# Side-chain requirements of a nanobody against a putative acetyltransferase

The surface covered by this nanobody is a patch of helices and strands on a putative acetyltransferase from Actinomycetes. It combines small aliphatic side chains and accessible strand backbone with phenylalanines and several charged residues.

Target sequence: MTHRARGRGLTARAAATVAQWALTERGLERLELGHRVNNPASGAVARAAGFVKEGTERGKFLIDGQRFDVDTYGRLRTDPAPAFDSLPLRAGE

Starting nanobody: QVQLVESGGGLVQAGDSLRLSCAASGRTFIFNLDGWFRQALGKEREFVAVIESLTGSTYYTDSVKGRFTISRDNAKNTVYLQMNSLKPEDTAVYYCARTLFSLGDDADSSEEYDYWGQGTQVTVSS

Modelled complex:
């Protein structure tokens, strides 16, 4: 099993880079994202990458006999880009 | 409410090819991963292959590299596993699975996958 990478900032930059690529190079107009509520780090990454929370789908997943809610997010091509340094890739990482 | 339905399994001879399909319903999220896992009788479920929905990047377990190809048809919301040069060791129930949110760090871990199909049997006789 691999462990998650370093700090949340590197993960958020990667997510923002993929999202920006999807909205520009692939020409998509809207991106959707969801995460289980018991994984709040995913929500922090989504918000840092410029996604806006749009709702919660109650009881969406059943894992080992327990139901979990899913937070859902959207990002539009016309939304402001998230705040980053001018380079999409941070030095040395 | 995503549902995953596998098809294309069957009984074949060693050296044959099969193509598995995984039809998904429901929304596709940007950070979905689509994967195939398999479980042989008496063994734990093991990772086979994964494709990232948006980028198309793929990754395979070592025992299938060069023989299996995962691909995705976005218009049909369907993931495929093309299995060439099949061996008796490939005999298993094959499951497709989808992550809700992953950037790929644990793509080979079944615990990362949120949606699972019911499986399709592949049997390779010698």
């Amino acid at each position: 099993m691999t462990h998650r990478a370093r700090g949340r900032g590197l993960t958020a930059r990667a997510a923002a880079t993929v999202a920006q690529w999807a909205l520009t190079e692939r020409g998509l107009e809207r991106l959707e994202l969801g995460h289980r509520v018991n994984n709040p780090a995913s929500g922090a990454v989504a918000r840092a990458a410029g996604f806006v929370k749009e709702g919660t789908e109650r009881g969406k997943f059943l894992i080992d006999g327990q139901r979990f809610d899913v937070d859902t997010y959207g990002r539009l091509r016309t939304d402001p880009a998230p705040a980053f340094d001018s380079l999409p890739l941070r030095a040395g990482e | 409410q995503v549902q995953l339905v596998e098809s294309g399994g069957g009984l074949v001879q060693a050296g044959d090819s099969l193509r598995l399909s995984c039809a998904a319903s429901g929304r596709t999220f940007i950070f979905n991963l689509d994967g195939w896992f398999r479980q042989a009788l008496g063994k734990e479920r093991e990772f086979v292959a994964v494709i990232e929905s948006l980028t198309g990047s793929t990754y395979y377990t070592d025992s299938v590299k060069g023989r299996f190809t995962i691909s995705r048809d976005n218009a049909k919301n369907t993931v495929y596993l093309q299995m060439n040069s099949l061996k008796p060791e490939d005999t298993a129930v094959y499951y497709c699975a989808r992550t809700l949110f992953s950037l790929g760090d644990d793509a080979d871990s079944s615990e990362e996958y949120d949606y699972w199909g019911q499986g399709t049997q592949v049997t390779v006789s010698s």

Residues are numbered sequentially along each chain, without an antibody scheme. All structures and binding effects described here are computed, and none is an experimental observation.

Initially, binder F29, I30 and F31 in CDR1 cover the target's L31–G34 strand and a neighbouring helix, while CDR3 reaches from target T11 to F61. Each variant introduces swaps into the template, the best nanobody so far.

## 1. E112->N

E112 in CDR3 has no lasting contact with the target. The binder bearing E112->N is predicted to underperform the template by a wide margin. No reliable pose emerges, and the contacts do not explain the loss.

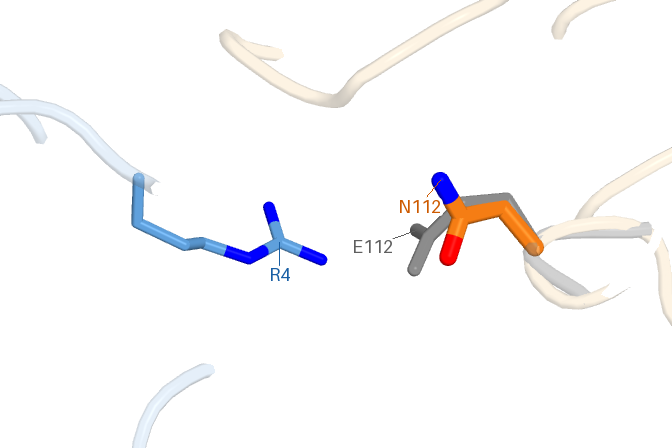
E112->N overlaid on the earlier pose, with the old side chain gray, the new one orange and target R4 blue. In every panel, a dashed line is a polar contact in that particular model; the text follows the consensus of the predictions, so the two can differ.

## 2. R27->K + F29->H + F101->N

R27 forms a salt bridge with target E57, F29 lies along target E32–G34, and F101 touches target L33, H35, S42 and V45. Compared with the template, this variant shows a large loss of predicted affinity. It cannot be placed with confidence, plausibly because two hydrophobic rings give way to more polar groups.

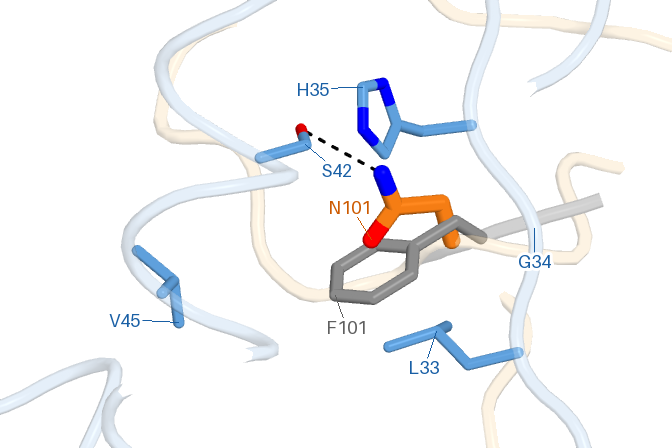
F101->N with target L33, G34, H35, S42 and V45.

## 3. L54->I + T99->R + E112->N

L54 in CDR2 rests against target W21 and A22 and makes a backbone hydrogen bond to target R26; T99 and E112 lack stable contacts. Judged against the template, these swaps confer greatly improved predicted binding, and all are carried forward.

I54 now meets target V18, N112 grazes target R36, and R99 has no steady partner. Binder S102 and L103 gain hydrogen bonds to target N39, and L103 trades target A15 for A41. The loops appear to settle differently, although no single swap can be credited. E112->N, harmful alone, is evidently acceptable in this combination.

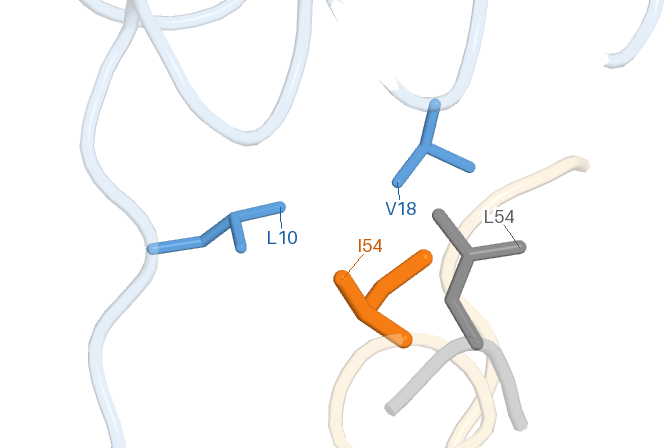
L54->I with target L10 and V18, the old binder overlaid on the new pose.

## 4. E52->S + N112->Q + Y115->H

E52 has no regular partner, N112 brushes target R36, and Y115 leans on target F61. The binder bearing these swaps is predicted to fall far below the template. Its pose is uncertain; the smaller, more polar histidine may cover target F61 poorly.

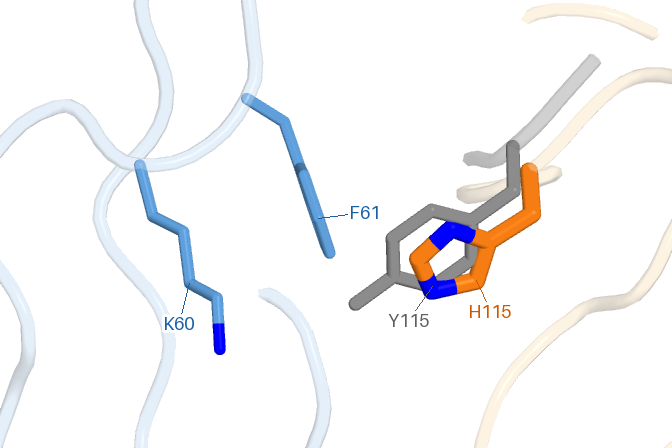
Y115->H with target K60 and F61.

## 5. D106->E + A107->N + Y115->Q

Of these CDR3 residues, only Y115 consistently touches the target, at F61. Relative to the template, the variant shows a steep drop in computed affinity. E106 gains a salt bridge to target R4, N107 skims target G7, and Q115 still meets target F61, but both hydrogen bonds to target N39 disappear. The new ion pair seemingly cannot offset losing those bonds and the aromatic ring.

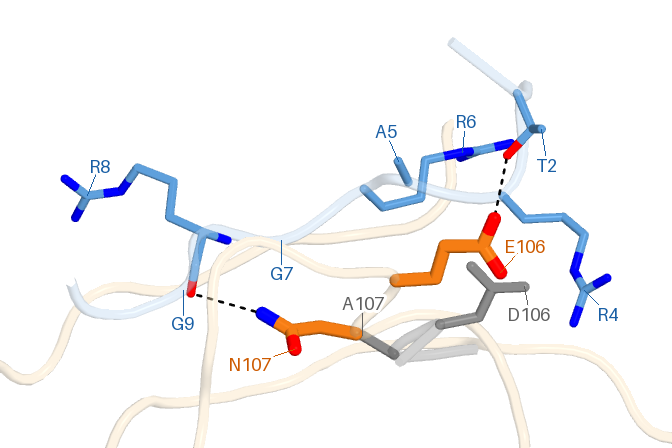
D106->E + A107->N with target T2 and R4–G9.

## 6. R27->Q + F101->N + D108->S

R27 pairs with target E32 and E57, F101 sits against target L33, S42 and V45, and D108 makes no lasting contact. Against the template, the swaps confer much weaker modelled binding. No dependable pose results, and either the lost positive charge or the lost ring could be responsible.

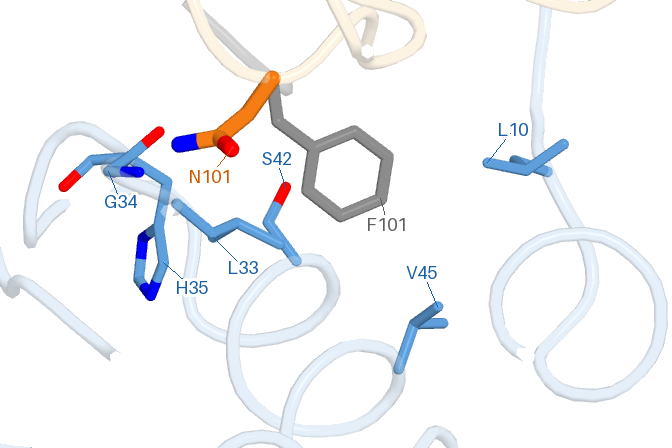
F101->N overlaid on the earlier pose, with target L33, S42 and V45.

## 7. S53->E

S53 in CDR2 has no stable target contact. The binder bearing S53->E is predicted to outperform the template and replaces it. E53 also lacks a partner, but binder I54 gains target A14 and F101 gains a backbone hydrogen bond to target S42, while L103 loses its bond to target N39. The benefit is probably indirect.

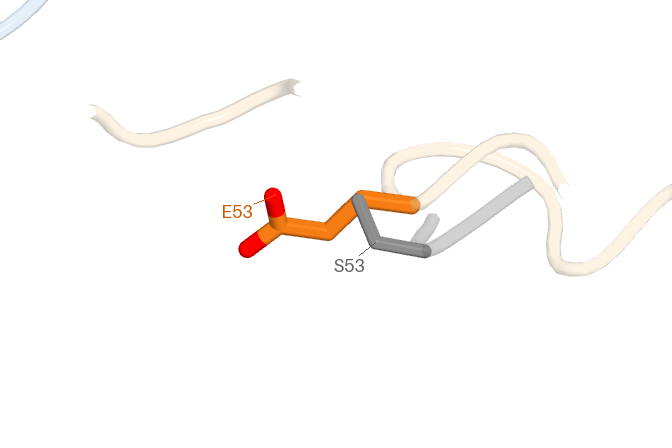
S53->E, with no target residue near enough to be drawn.

## 8. E53->S + I54->L + S109->P

I54 touches target A14 and A15, whereas E53 and S109 have no steady partners. In comparison with the template, this variant suffers a large loss of predicted affinity. L54 keeps both contacts and adds target V18, but binder E111 loses its backbone hydrogen bond to target R36. Reverting position 53 probably costs something, and proline may constrain CDR3 unfavourably.

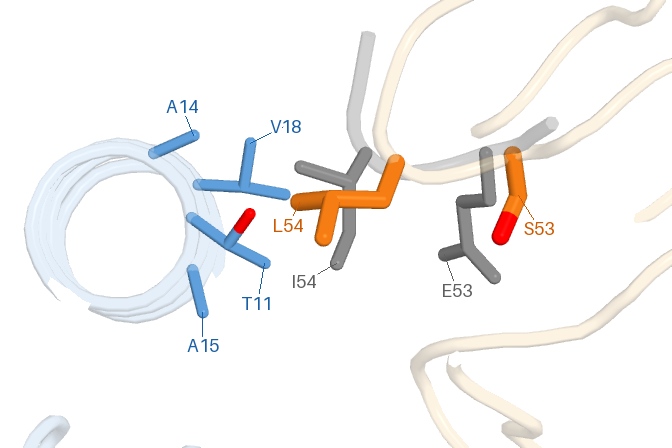
I54->L + E53->S with target T11, A14, A15 and V18.

## 9. L100->A + F101->L + Y115->F

L100 contacts target G34, F61 and V70, and Y115 shares that phenylalanine. F101 occupies the target's L33/S42/V45 site, with backbone hydrogen bonds to target G34 and S42. Judged against the template, the swaps sharply diminish predicted binding. The pose is unresolved; since all three replacements are nonpolar, size and shape probably matter as well as hydrophobicity.

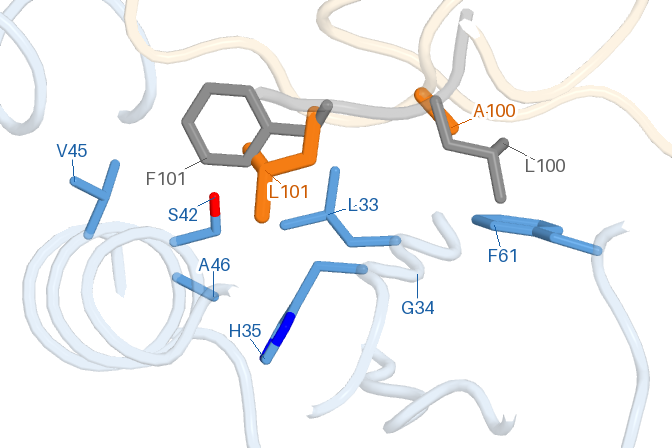
F101->L + L100->A with target L33, G34, S42, V45 and F61.

## 10. I54->L + F101->Q + Y113->D

I54 meets target A14 and A15, F101 lies between target L33 and V45, and Y113 grazes target R36 and I63. The binder bearing these swaps is expected to trail the template badly. It finds no convincing pose, perhaps because a flexible amide suits the site of F101 poorly.

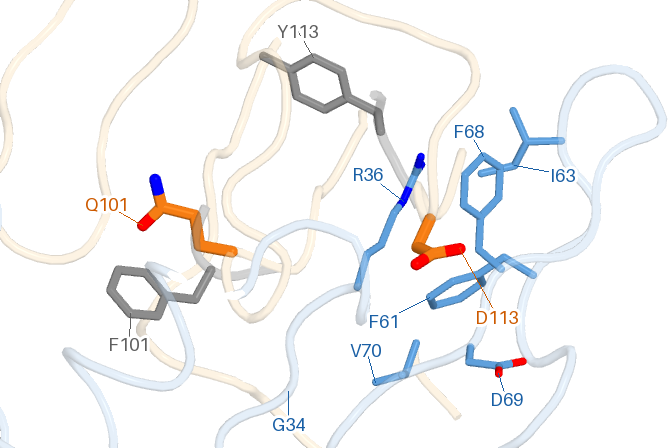
F101->Q + Y113->D overlaid on the earlier pose, with target G34, R36, F61 and I63.

## 11. F101->G + D114->V + Y115->D

F101 touches target L33, S42 and V45; D114 forms a salt bridge with target R36 and, like Y115, touches target F61. Beside the template, the variant shows far lower computed affinity. It docks differently: G101 retains the backbone bond to target G34, but V114 and D115 disengage. That bond alone seems insufficient to fix the orientation.

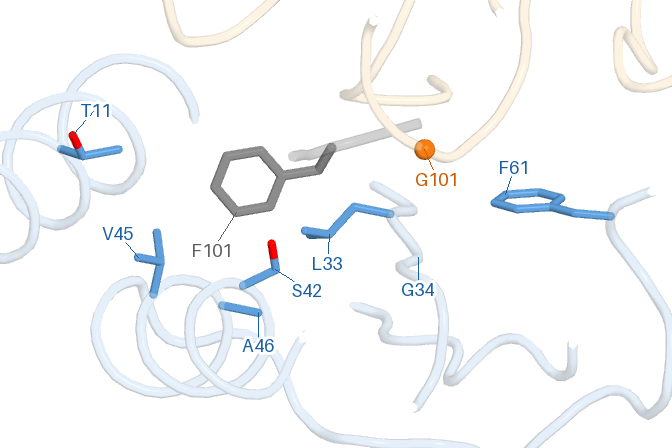
F101->G with target L33, G34, S42 and V45.

## 12. T28->V + I54->L + S110->A

T28 lightly touches target E32, I54 rests on target A14 and A15, and S110 has no regular partner. Judged against the template, these swaps improve predicted binding and are carried forward. V28 and A110 gain no contacts, while L54 adds target V18. Leucine may fit this helix better, but it also appears in the unsuccessful variants 8 and 10, so its contribution is uncertain.

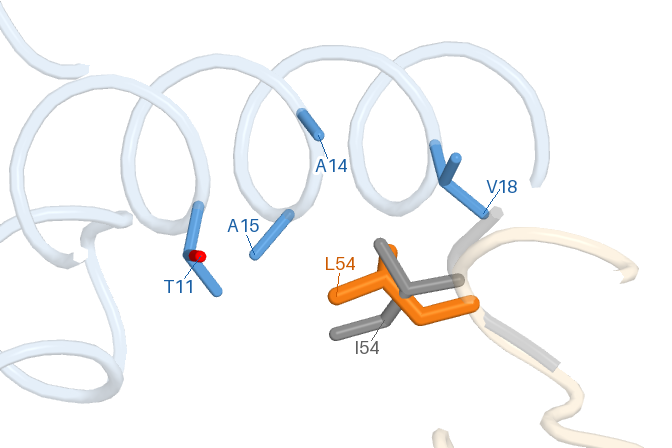
I54->L with target T11, A14, A15 and V18.

## 13. S102->F + N112->D + D114->A

S102 skims target N39 and S42, N112 brushes target R36, and D114 pairs with that arginine. The binder bearing these swaps is predicted to perform far below the template. F102 presses against target R36 and N39, and D112 takes over the salt bridge. Binder F101 and E111 lose their backbone hydrogen bonds, suggesting that the new contacts do not keep CDR3 seated.

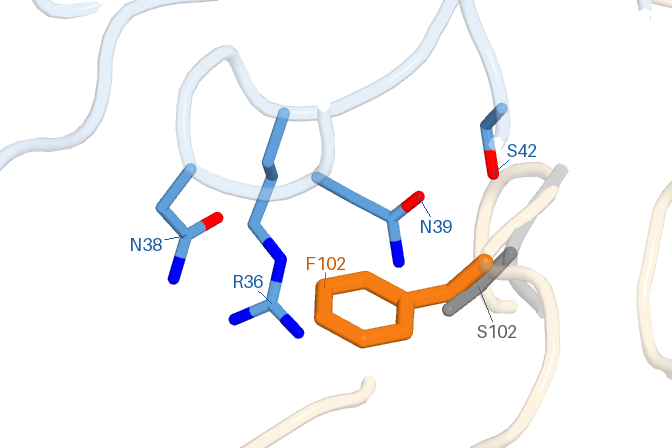
S102->F with target R36, N38, N39 and S42.

## 14. L100->S + F101->S + N112->Y

L100 and F101 together span target L33, G34, S42, V45, F61 and V70, while N112 just reaches target R36. Compared with the template, the variant shows a severe loss of modelled affinity. In a different pose, S100 disengages, S101 hydrogen-bonds to the backbone of target E32 and G34, and Y112 meets target F61. These contacts apparently cannot replace the hydrophobic pair.

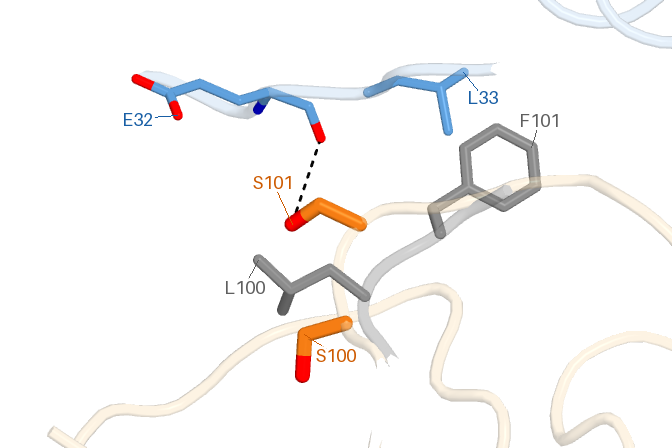
F101->S + L100->S with target E32 and L33, the old binder overlaid on the new pose.

## 15. E52->D + S102->F + D114->A

E52 lacks stable contacts, S102 grazes target N39 and S42, and D114 engages target R36 and F61. Against the template, the swaps confer much poorer predicted binding. F102 reaches target R36, N38 and N39, but the salt bridge and the backbone bonds of binder F101 vanish. The resemblance to variant 13 implicates one or both shared swaps.

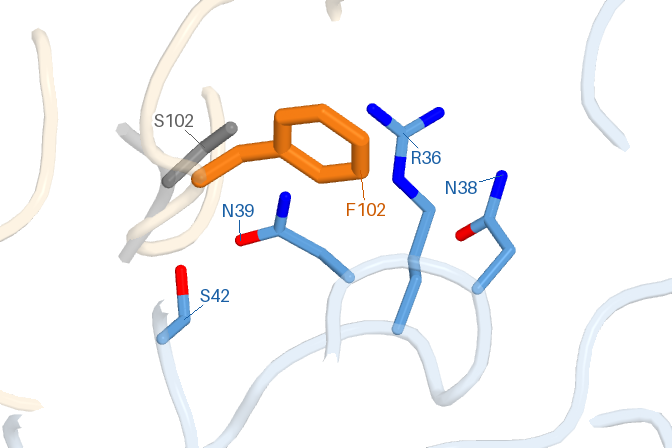
S102->F beside target R36, N38, N39 and S42.

## 16. F101->W

F101 sits among target L33, S42 and V45. The binder bearing F101->W is predicted to underperform the template. W101 preserves these contacts and adds target T11, but binder L100 loses target V70. The larger ring may displace its neighbour, although the loss is milder than in the combined variants that remove aromaticity here.

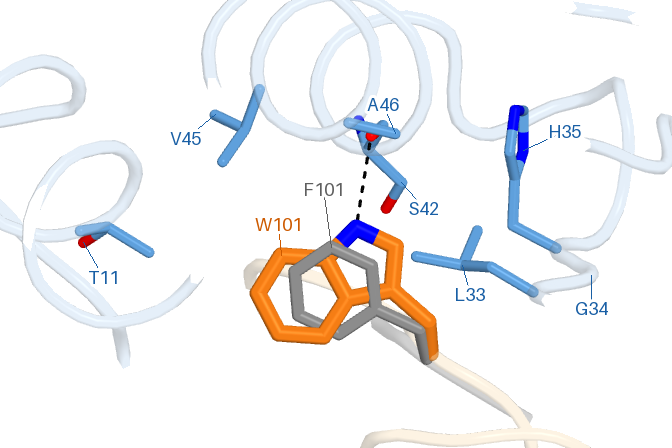
F101->W with target T11, L33, S42 and V45.

## 17. F31->W + L100->Q + E111->Y

F31 contacts target A15, V18, L33 and F51; L100 contacts target G34, F61 and V70; and E111 makes a backbone bond to target R36. Relative to the template, the variant shows a large fall in predicted affinity. W31 keeps its partners and Y111 adds target I63 and D64, but the pose shifts, Q100 retains only target F61, and binder F101 loses its backbone bonds. Bulk at 31 or polarity at 100 may unseat the loops.

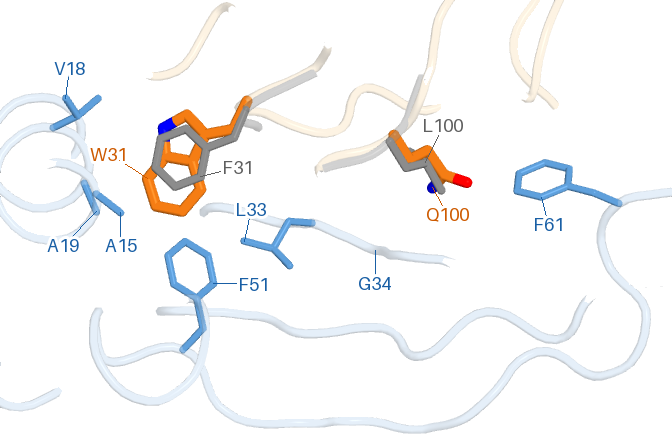
F31->W + L100->Q with target A15, V18, L33, F51 and F61.

## 18. D114->A

D114 pairs with target R36 and touches target F61. Judged against the template, D114->A greatly diminishes predicted binding. A114 still meets target F61, and binder D105 now pairs with target R36, yet binder F101 and E111 lose their backbone bonds. The original salt bridge probably positions CDR3, and its removal could suffice to explain variants 13 and 15.

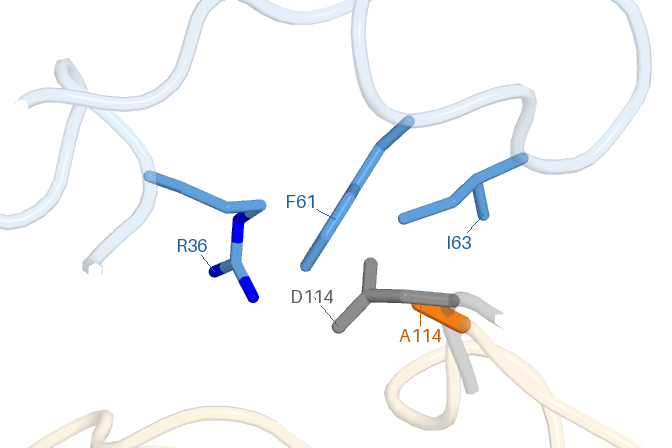
D114->A with target R36, F61 and I63.

## What the target asks of a binder

The best design is variant 12, with a confidently modelled interface and far better predicted binding than the start. Its net changes are T28->V + S53->E + T99->R + S110->A + E112->N.

Final nanobody: QVQLVESGGGLVQAGDSLRLSCAASGRVFIFNLDGWFRQALGKEREFVAVIEELTGSTYYTDSVKGRFTISRDNAKNTVYLQMNSLKPEDTAVYYCARRLFSLGDDADSAENYDYWGQGTQVTVSS

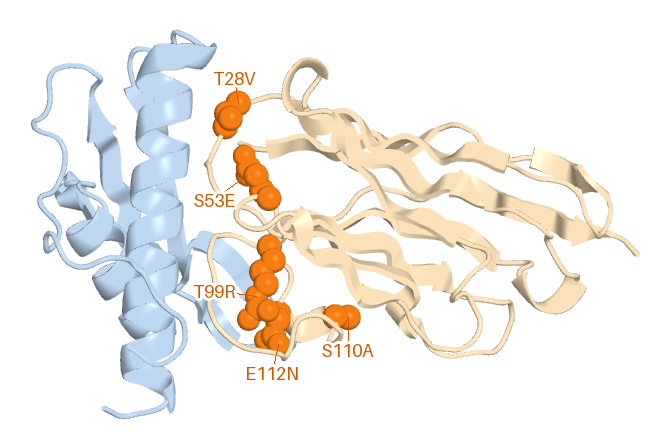
The final complex, with the target pale blue, the binder pale orange and side chains that differ from the start as orange spheres.

The retained swaps lie outside the main contacts and probably act indirectly. In CDR1, the favoured designs keep hydrophobic F29, I30 and F31 around target L33, and cationic R27 beside target E32 and E57, though none is varied alone. An aliphatic residue at binder position 54 covers the target helix around A15.

In CDR3, the predictions most directly favour phenylalanine over tryptophan at 101, and an aspartate at 114 facing target R36. Combined swaps also support leucine at 100 and tyrosine at 115 against target F61, while binder L103 lies against target T11 and A41. The predictions argue against small or polar replacements at 100 and 101, against removing the charge at 114, and against extra contacts gained at the expense of the backbone hydrogen bonds that seat CDR3.